# Side-chain substitutions in a minibinder against a HEAT repeat protein

The target was a HEAT repeat domain-containing protein from Hymenobacter, possibly a single domain of it: MTPLPAKAIFSALPQYSALPLEELVNGLQHASPQVRAQALAALGSLPSATTLAPMVAAITNAQNRQTPWFGFITVSWVGIVALVETGEAQAQQAAREIISKWDTDERNHLLSWLKDFPAYAQALAA

The starting design was a minibinder of 75 residues: MSEAMKKFESLSEEEKRRVLEKFVNKGLEEYLSFLAKIFGNNSLKELDKVADEKDKEAEEFEKELFERFLKKYLN

A model of the two together, with the target as the first chain:
């Protein structure tokens, strides 16, 4: 198991990290893509037992798949990275299963970008 | 359109992707700092009223950040 780096790629803003789990899960339904992305990033710092299902639903949502957040990073990509950042095998397996269903160009672009973050690329390739 | 932007637009799609990957990796921390500033301590309920405005501010900052990056990276 390759250890994740000490600092997350997408550190959630402090106001999101302090929110209760229920409010973060509700934030995944917010109209703003910034709020949805922040909720996903914050959920990645929490144990996946109660967060995994709502995170998977948000990541696979077509709007989030198509909504840019920063550069080429979509809201769904923030969620994929957040699943990896949980550090939990079942969340990382869910992320691999999700991206296995993407067309080859999108999956290859994600992995190409993550070459600069090799622990994340390894978790997604396994 | 700046000279740096004209150079970027003339690149192949593969070269544009690589420039964009470098931009994202170099710019992400500053972008997150900006988001922290403009979202402040707003609750999710308060953001229902102002999120469109804040989203627009974030998009404008990203554009400024990209133009600054290109001036350094392509010049």
């Amino acid at each position: 198991m390759t250890p994740l780096p000490a600092k997350a790629i997408f550190s959630a803003l402090p106001q999101y990290s302090a929110l209760p789990l229920e409010e973060l899960v509700n934030g995944l339904q917010h109209a703003s893509p910034q709020v949805r992305a922040q909720a996903l990033a914050a959920l990645g710092s929490l144990p996946s037992a109660t967060t995994l299902a709502p995170m998977v639903a948000a990541i696979t949502n077509a709007q989030n798949r198509q909504t840019p957040w920063f550069g080429f990073i979509t809201v769904s990509w923030v969620g994929i990275v957040a699943l990896v950042e949980t550090g939990e095998a079942q969340a990382q397996q869910a992320a691999r299963e999700i991206i296995s269903k993407w067309d080859t160009d999108e999956r290859n672009h994600l992995l190409s970008w993550l070459k600069d973050f090799p622990a994340y690329a390894q978790a997604l390739a396994a | 359109m700046s000279e740096a932007m004209k150079k970027f637009e003339s690149l192949s799609e593969e070269e544009k992707r690589r420039v964009l990957e470098k931009f994202v990796n170099k710019g992400l921390e500053e972008y997150l700092s900006f988001l922290a500033k403009i979202f402040g301590n707003n609750s999710l309920k308060e953001l229902d009223k102002v999120a469109d405005e804040k989203d627009k501010e974030a998009e404008e900052f990203e554009k400024e950040l990209f133009e600054r990056f290109l001036k350094k990276y392509l010049n």

The site centred on a target loop containing Trp69, Phe70, Gly71, Phe72 and Ile73. It extended toward His109 and Trp113 in one direction, and toward Phe10, Tyr16, His30 and Gln34 in the other. The binder met this surface mainly with its second and third helices.

All structures and outcomes here were computed, and no affinity was measured. Each mutant was made from the current lead, the best design up to that point, and compared with it.

Mutant 1. With aspartate in place of the binder's Gly27, the variant was predicted to bind about as well as the current lead. Gly27, in helix 2, only grazed the target's Phe70, and aspartate did the same. The added carboxylate found no partner, so it apparently had little to contribute. Glycine stayed.

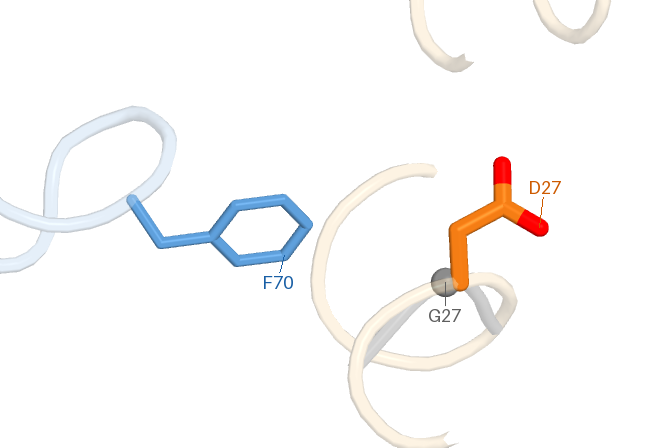
Aspartate in place of Gly27 near the target's Phe70, with the old side chain gray, the new one orange and target residues blue. Dashes in these pictures mark polar contacts in a single prediction; only those that persist from model to model count as bonds in the text.

Mutant 2. Following the introduction of phenylalanine in place of Glu62, predicted binding was greatly reduced. From helix 3, the glutamate had rested against the target's Phe70 and hydrogen-bonded to the backbone of Gly71. Phenylalanine touched both residues, but its ring could not accept that bond. Leaving the backbone without its polar partner probably cost more than the ring repaid, and the substitution was dropped.

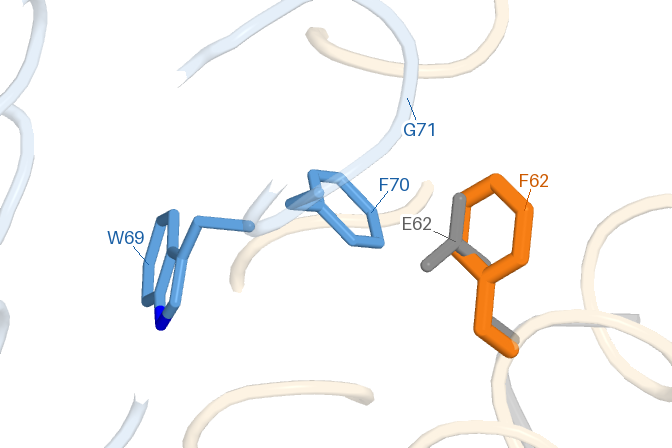
Phenylalanine in place of Glu62, with the target's Trp69, Phe70 and Gly71.

Mutant 3. The variant with isoleucine in place of Leu28 probably bound about as strongly as the current lead. The leucine, in helix 2, lay among the target's Ile9, Phe10, Trp69 and Phe70. Isoleucine gave up Ile9 but kept the aromatic neighbours, which suggested that either branched hydrocarbon could cover this patch. The lead was unchanged.

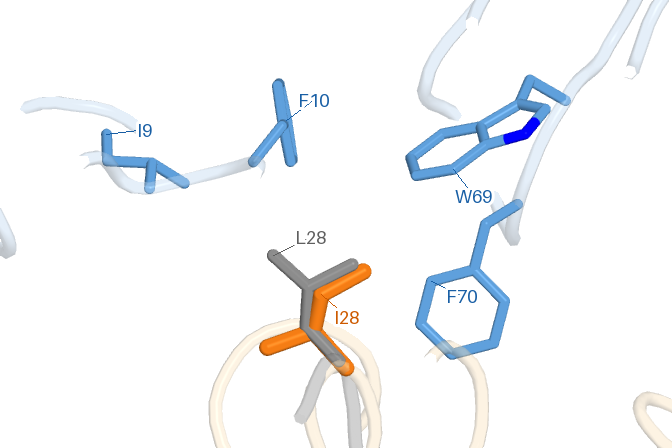
Isoleucine in place of Leu28, with the target's Ile9, Phe10, Trp69 and Phe70.

Mutant 4. With asparagine in place of Asp48, the binder was predicted to be essentially no different from the current lead. The neutral amide preserved the hydrogen bond from helix 3 to the target's His30, and the binder's Leu35 gained contact with Trp69. A negative charge therefore seemed unnecessary here, although aspartate was retained.

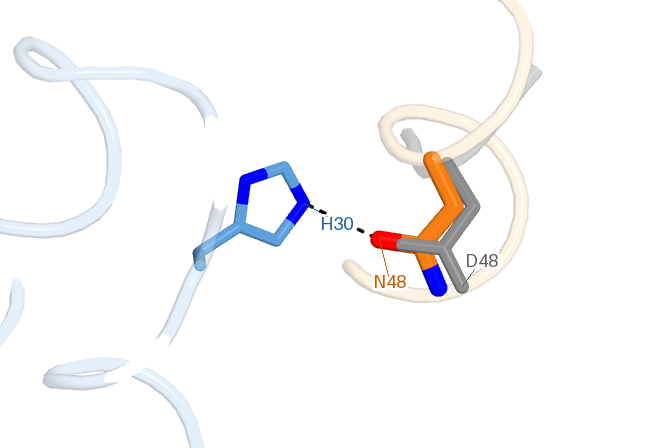
Asparagine in place of Asp48, beside the target's His30.

Mutant 5. With lysine in place of Arg17, computed binding was practically unaltered. The arginine, in helix 2, had formed a salt bridge with the target's Asp105 and leaned against His109. Lysine kept only the His109 contact. Salt bridges at the edge of an interface compete with water, which may be why losing this one mattered so little. Arginine stayed.

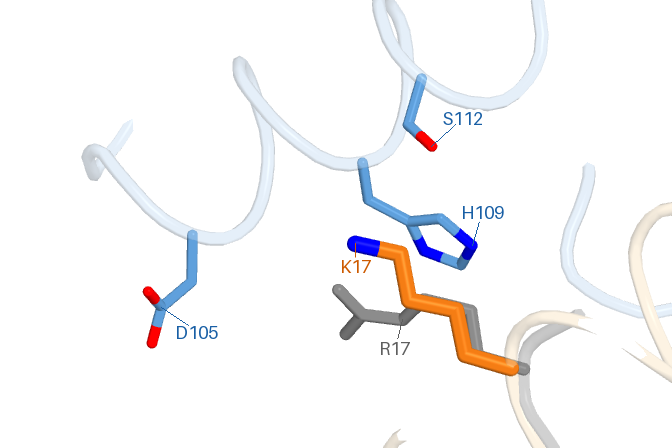
Lysine in place of Arg17, with the target's Asp105, His109 and Ser112.

Mutant 6. The variant with lysine in place of Tyr31 was expected to bind about as strongly as the current lead. From helix 2, the tyrosine lay against the target's Trp69 and Phe70 and hydrogen-bonded to both Gln34 and the Trp69 backbone. Lysine lost the Gln34 bond but kept the rest, while the binder's Asp55 settled against Ser32. A long hydrocarbon stem with a polar tip could apparently stand in for the phenol. The lead kept its tyrosine.

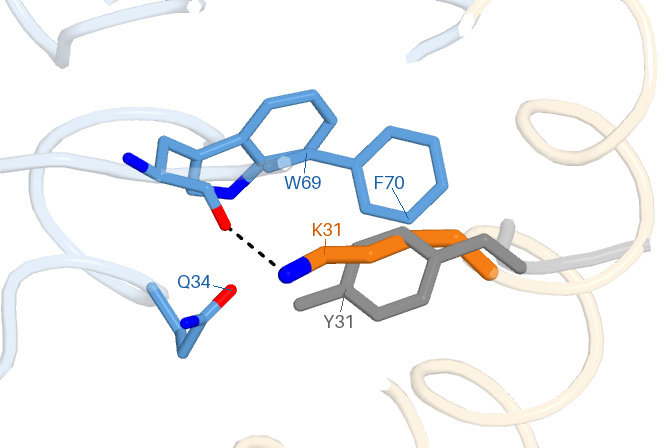
Lysine in place of Tyr31, with the target's Gln34, Trp69 and Phe70.

Mutant 7. Tryptophan in place of Val24 gave a far weaker predicted binder than the current lead. The valine, in helix 2, nestled among the target's Phe70, Phe72, Ile73 and Trp113. Tryptophan reached the same residues, but its neighbours shifted: the binder's Glu21 lost Phe72, Arg17 gained a hydrogen bond to His109, and Asn25 pressed against Asp116. The indole was probably too bulky for the space, and it was discarded.

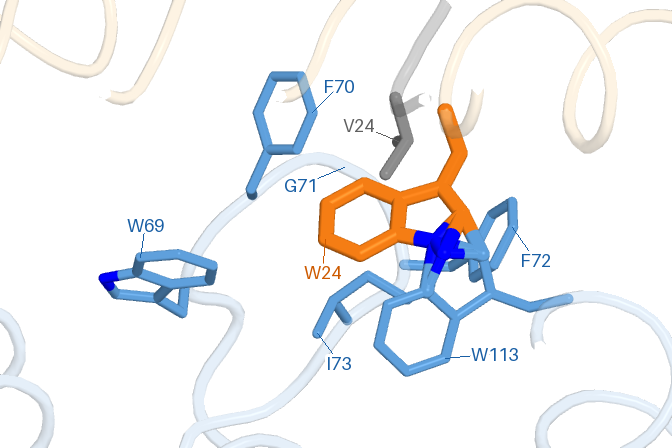
Tryptophan in place of Val24, with the target's Trp69, Phe70, Gly71, Phe72, Ile73 and Trp113.

Mutant 8. With phenylalanine in place of Leu20 and serine in place of Leu28, both in helix 2, predicted binding was reduced. Phe20 kept the leucine's contact with the target's Phe72 and added Gly71. Ser28 lost Ile9, Phe10 and Trp69 and only skimmed Phe70. Elsewhere, the binder's Leu35 met Trp69 and Arg17 lost its salt bridge. Uncovering the hydrophobic patch was a plausible cause, but the two substitutions were not tested separately. Neither was kept.

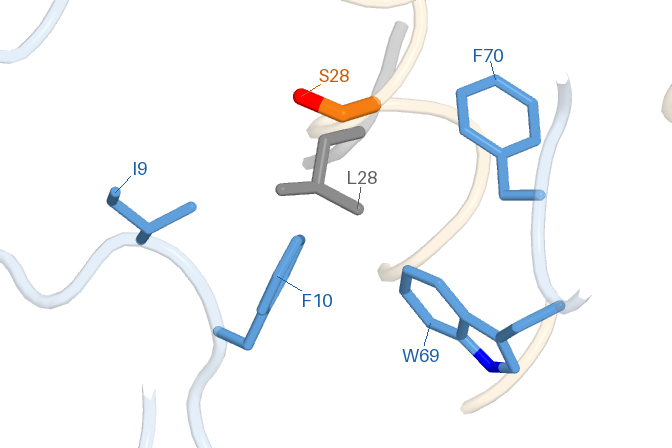
Serine in place of Leu28, with the target's Ile9, Phe10, Trp69 and Phe70.

Mutant 9. The variant with leucine in place of Tyr31 and tyrosine in place of Leu35 probably bound much less strongly. Leu31 retained only the target's Phe70, losing both hydrogen bonds and the contact with Trp69. One turn along the helix, Tyr35 kept the Gln34 contact, added a hydrogen bond to it and reached Trp69. Neither residue bonded to the Trp69 backbone, and the binder's Glu21 also lost its bond to Ser112. Relocating the tyrosine seemed not to reproduce its role, though either substitution could have contributed. Both were dropped.

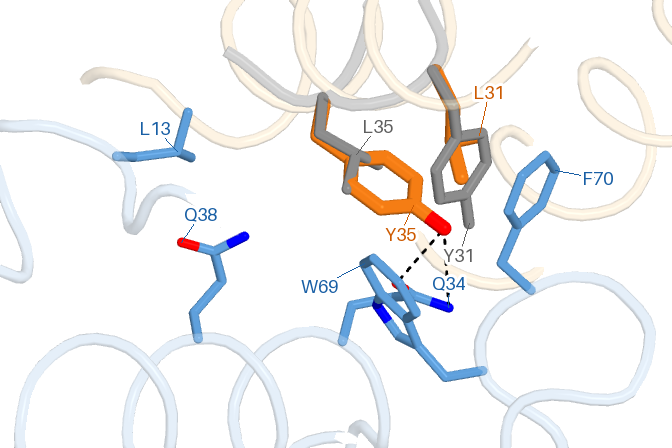
Tyrosine in place of Leu35 and leucine in place of Tyr31, with the target's Leu13, Gln34, Gln38, Trp69 and Phe70.

Mutant 10. With isoleucine in place of Asp48, the binder was predicted to be on a par with the current lead. A nonpolar contact replaced the hydrogen bond to the target's His30, and the binder's Asp55 moved against Ser32. Together with the asparagine result, this suggested that His30 accepted charged, polar or hydrophobic company. The lead was unchanged.

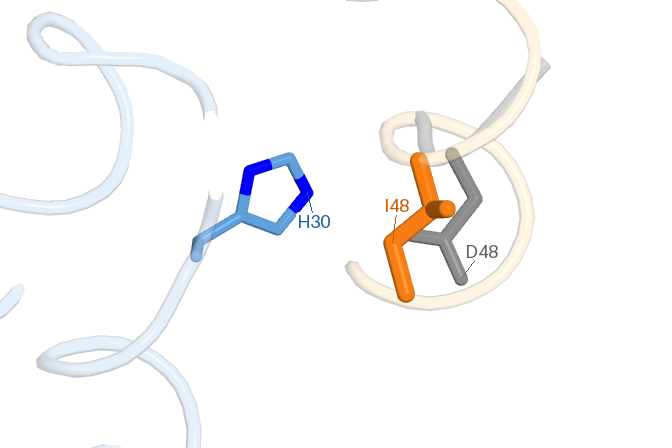
Isoleucine in place of Asp48, beside the target's His30.

Mutant 11. With leucine in place of Phe39 and aspartate in place of Glu62, predicted binding was enhanced. Position 39, late in helix 2, exchanged contact with the target's Gln34 for Leu13. The shorter Asp62 preserved both the Phe70 contact and the hydrogen bond to the Gly71 backbone. The binder's Leu35 gained Trp69 and Asp55 gained Ser32 and Pro33, while Arg17 lost its salt bridge. The smaller side chains may have let the helices seat more closely, but neither could be credited alone. Both were carried into the new lead.

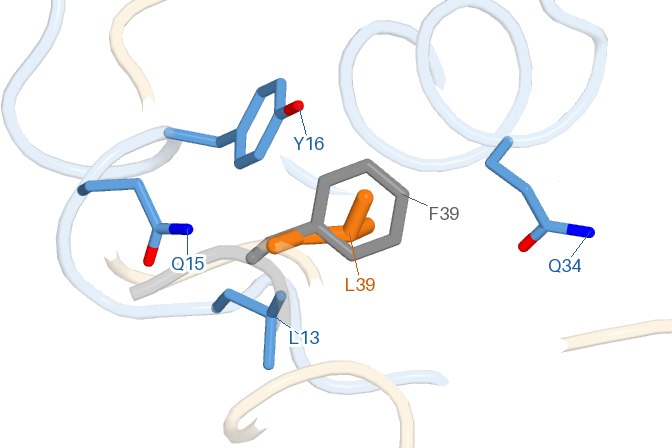
Leucine in place of Phe39, with the target's Leu13, Gln15, Tyr16 and Gln34.

Mutant 12. The variant with asparagine in place of Val24 was expected to bind less strongly. Asparagine still touched the target's Phe70, Phe72 and Ile73 but lost Trp113. The binder's Glu21 also lost contact with Trp113, and Leu28 with Phe10. An amide is costly to bury without a hydrogen-bond partner, so this result and the tryptophan one pointed to a need for a small, nonpolar residue. Valine stayed.

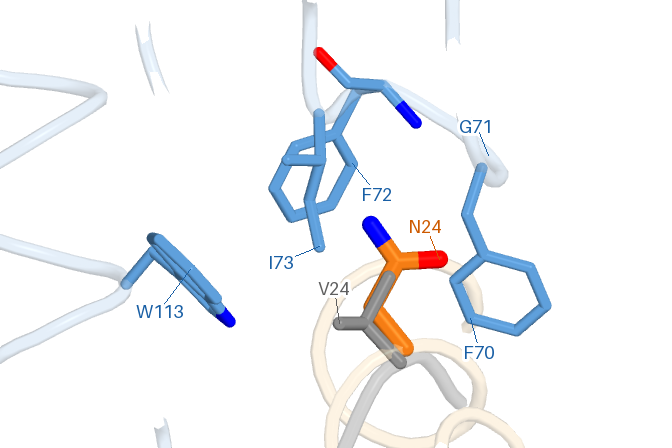
Asparagine in place of Val24, with the target's Phe70, Gly71, Phe72, Ile73 and Trp113.

Mutant 13. Phenylalanine in place of Tyr31 and glycine in place of Asp48 gave a far weaker predicted binder. The complex could not be modelled reliably, so the new contacts were unknown. Phenylalanine lacked the hydroxyl that had bonded to the target's Gln34 and Trp69 backbone. Glycine offered no side chain to His30 and could have loosened helix 3. This pair alone could not separate those explanations, and it was discarded.

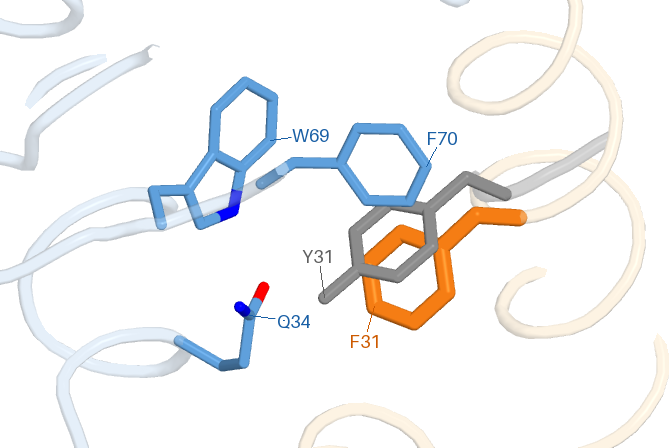
Phenylalanine in place of Tyr31, with the target's Gln34, Trp69 and Phe70.

Mutant 14. With glutamate in place of Leu44 and aspartate in place of Leu65, computed binding fell sharply, and no dependable bound arrangement emerged. These leucines lay toward opposite ends of helix 3, with Leu44 against the target's Tyr16 and Leu65 just brushing Phe70. Carboxylates may have been unsuitable beside those rings, or may have disturbed the binder's own fold. The effect could not be assigned to either position, and both leucines were retained.

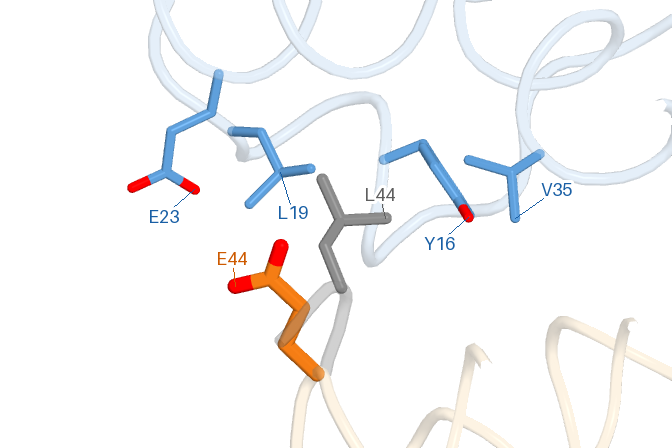
Glutamate in place of Leu44, with the target's Tyr16, Leu19, Glu23 and Val35.

Mutant 15. The variant with phenylalanine in place of Asp62 probably bound far less strongly than the current lead. As in mutant 2, the ring touched the target's Phe70 and Gly71 but gave up the backbone hydrogen bond. The binder's Arg17 regained its salt bridge and Asn25 moved against Asp116, without making up the difference. The repeated result strengthened the case for a hydrogen-bond acceptor at this position. Aspartate stayed.

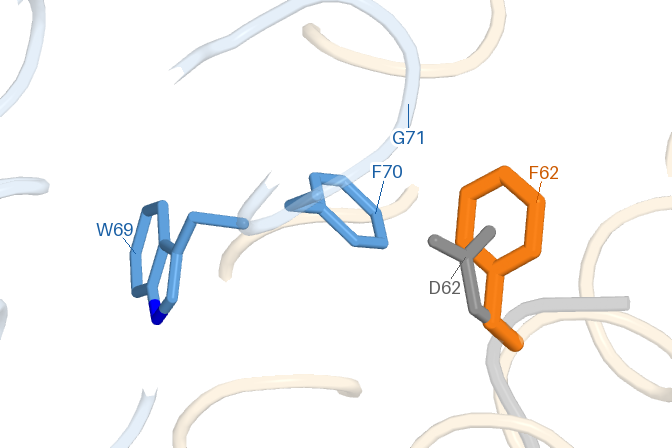
Phenylalanine in place of Asp62, with the target's Trp69, Phe70 and Gly71.

Mutant 16. Glutamine in place of Leu32 gave a stronger predicted binder than the current lead. The leucine, in helix 2, had touched only the target's Trp69. Glutamine kept that contact and added hydrogen bonds to Gln38 and the backbone of Ser11. Its amide, able both to donate and to accept, probably satisfied polar groups that leucine could not use. This mutant became the lead.

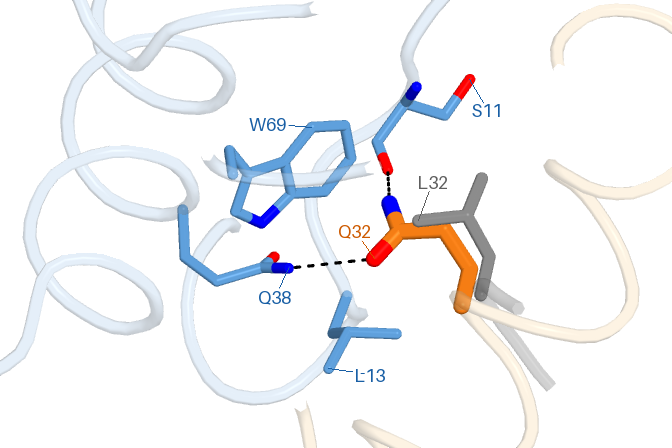
Glutamine in place of Leu32, with the target's Ser11, Leu13, Gln38 and Trp69.

Mutant 17. With phenylalanine in place of Tyr31, predicted binding was greatly reduced, and the binder could not be placed on the target with confidence. Only a hydroxyl had been removed, so this substitution could have been enough to explain mutant 13. Lysine had been tolerated here while losing the bond to the target's Gln34 and keeping the one to the Trp69 backbone. The backbone bond was therefore the likelier requirement. Tyrosine stayed.

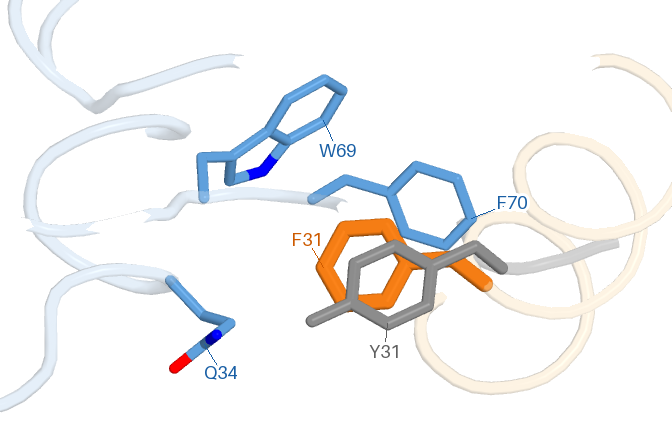
Phenylalanine in place of Tyr31, with the target's Gln34, Trp69 and Phe70.

Mutant 18. The variant with isoleucine in place of Leu28 was expected to bind more strongly than the current lead. As in mutant 3, isoleucine lost the target's Ile9 and kept Phe10, Trp69 and Phe70, so the contacts did not explain the different outcome. The binder now carried Gln32, Leu39 and Asp62, which may have changed how well isoleucine fitted. The substitution was kept.

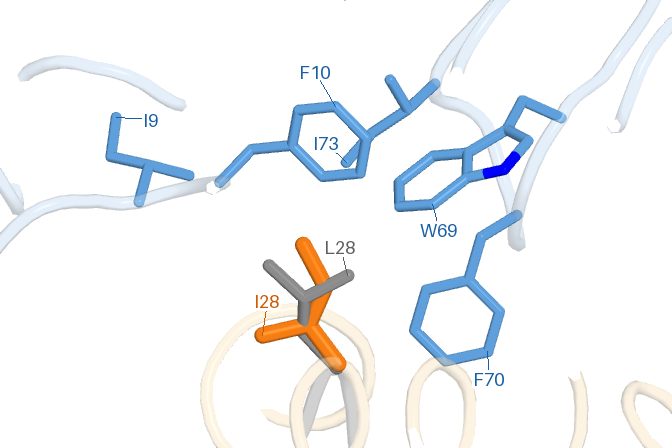
Isoleucine in place of Leu28, with the target's Ile9, Phe10, Trp69, Phe70 and Ile73.

Mutant 18 was the best design overall, carrying Ile28, Gln32, Leu39 and Asp62. Its interface was modelled with confidence, and it was predicted to bind far better than the starting design.

Its sequence was: MSEAMKKFESLSEEEKRRVLEKFVNKGIEEYQSFLAKILGNNSLKELDKVADEKDKEAEEFDKELFERFLKKYLN

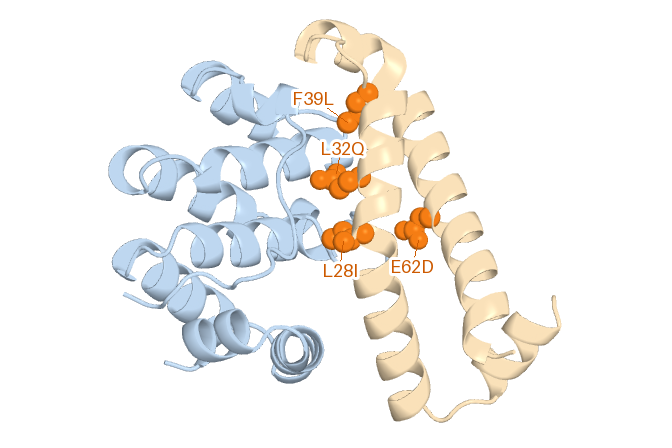
The final complex, with the target pale blue, the binder pale orange and the side chains that differ from the start as orange spheres.

The predictions favored a binder that covered the target's aromatic surface with modestly sized hydrocarbons. Valine suited binder position 24, among the target's Phe70, Phe72, Ile73 and Trp113. Isoleucine or leucine suited position 28, against Phe10, Trp69 and Phe70, with isoleucine preferred in the final background.

They also favored polar tips directed at the target's exposed backbone. Binder position 31 called for a donor to Trp69, such as tyrosine or lysine, position 62 for a carboxylate facing Gly71, and position 32 for a glutamine reaching Ser11 and the Gln38 side chain. Leucine at 39 was favored together with aspartate at 62, while positions 17, 27 and 48 tolerated the single substitutions tried.

The changes to avoid, on these predictions, were a bulky or polar residue at 24 and a purely nonpolar ring at 31 or 62. Serine at 28, leucine at 31 and acidic residues at 44 and 65 were also suspect, although each was tested only as part of a pair.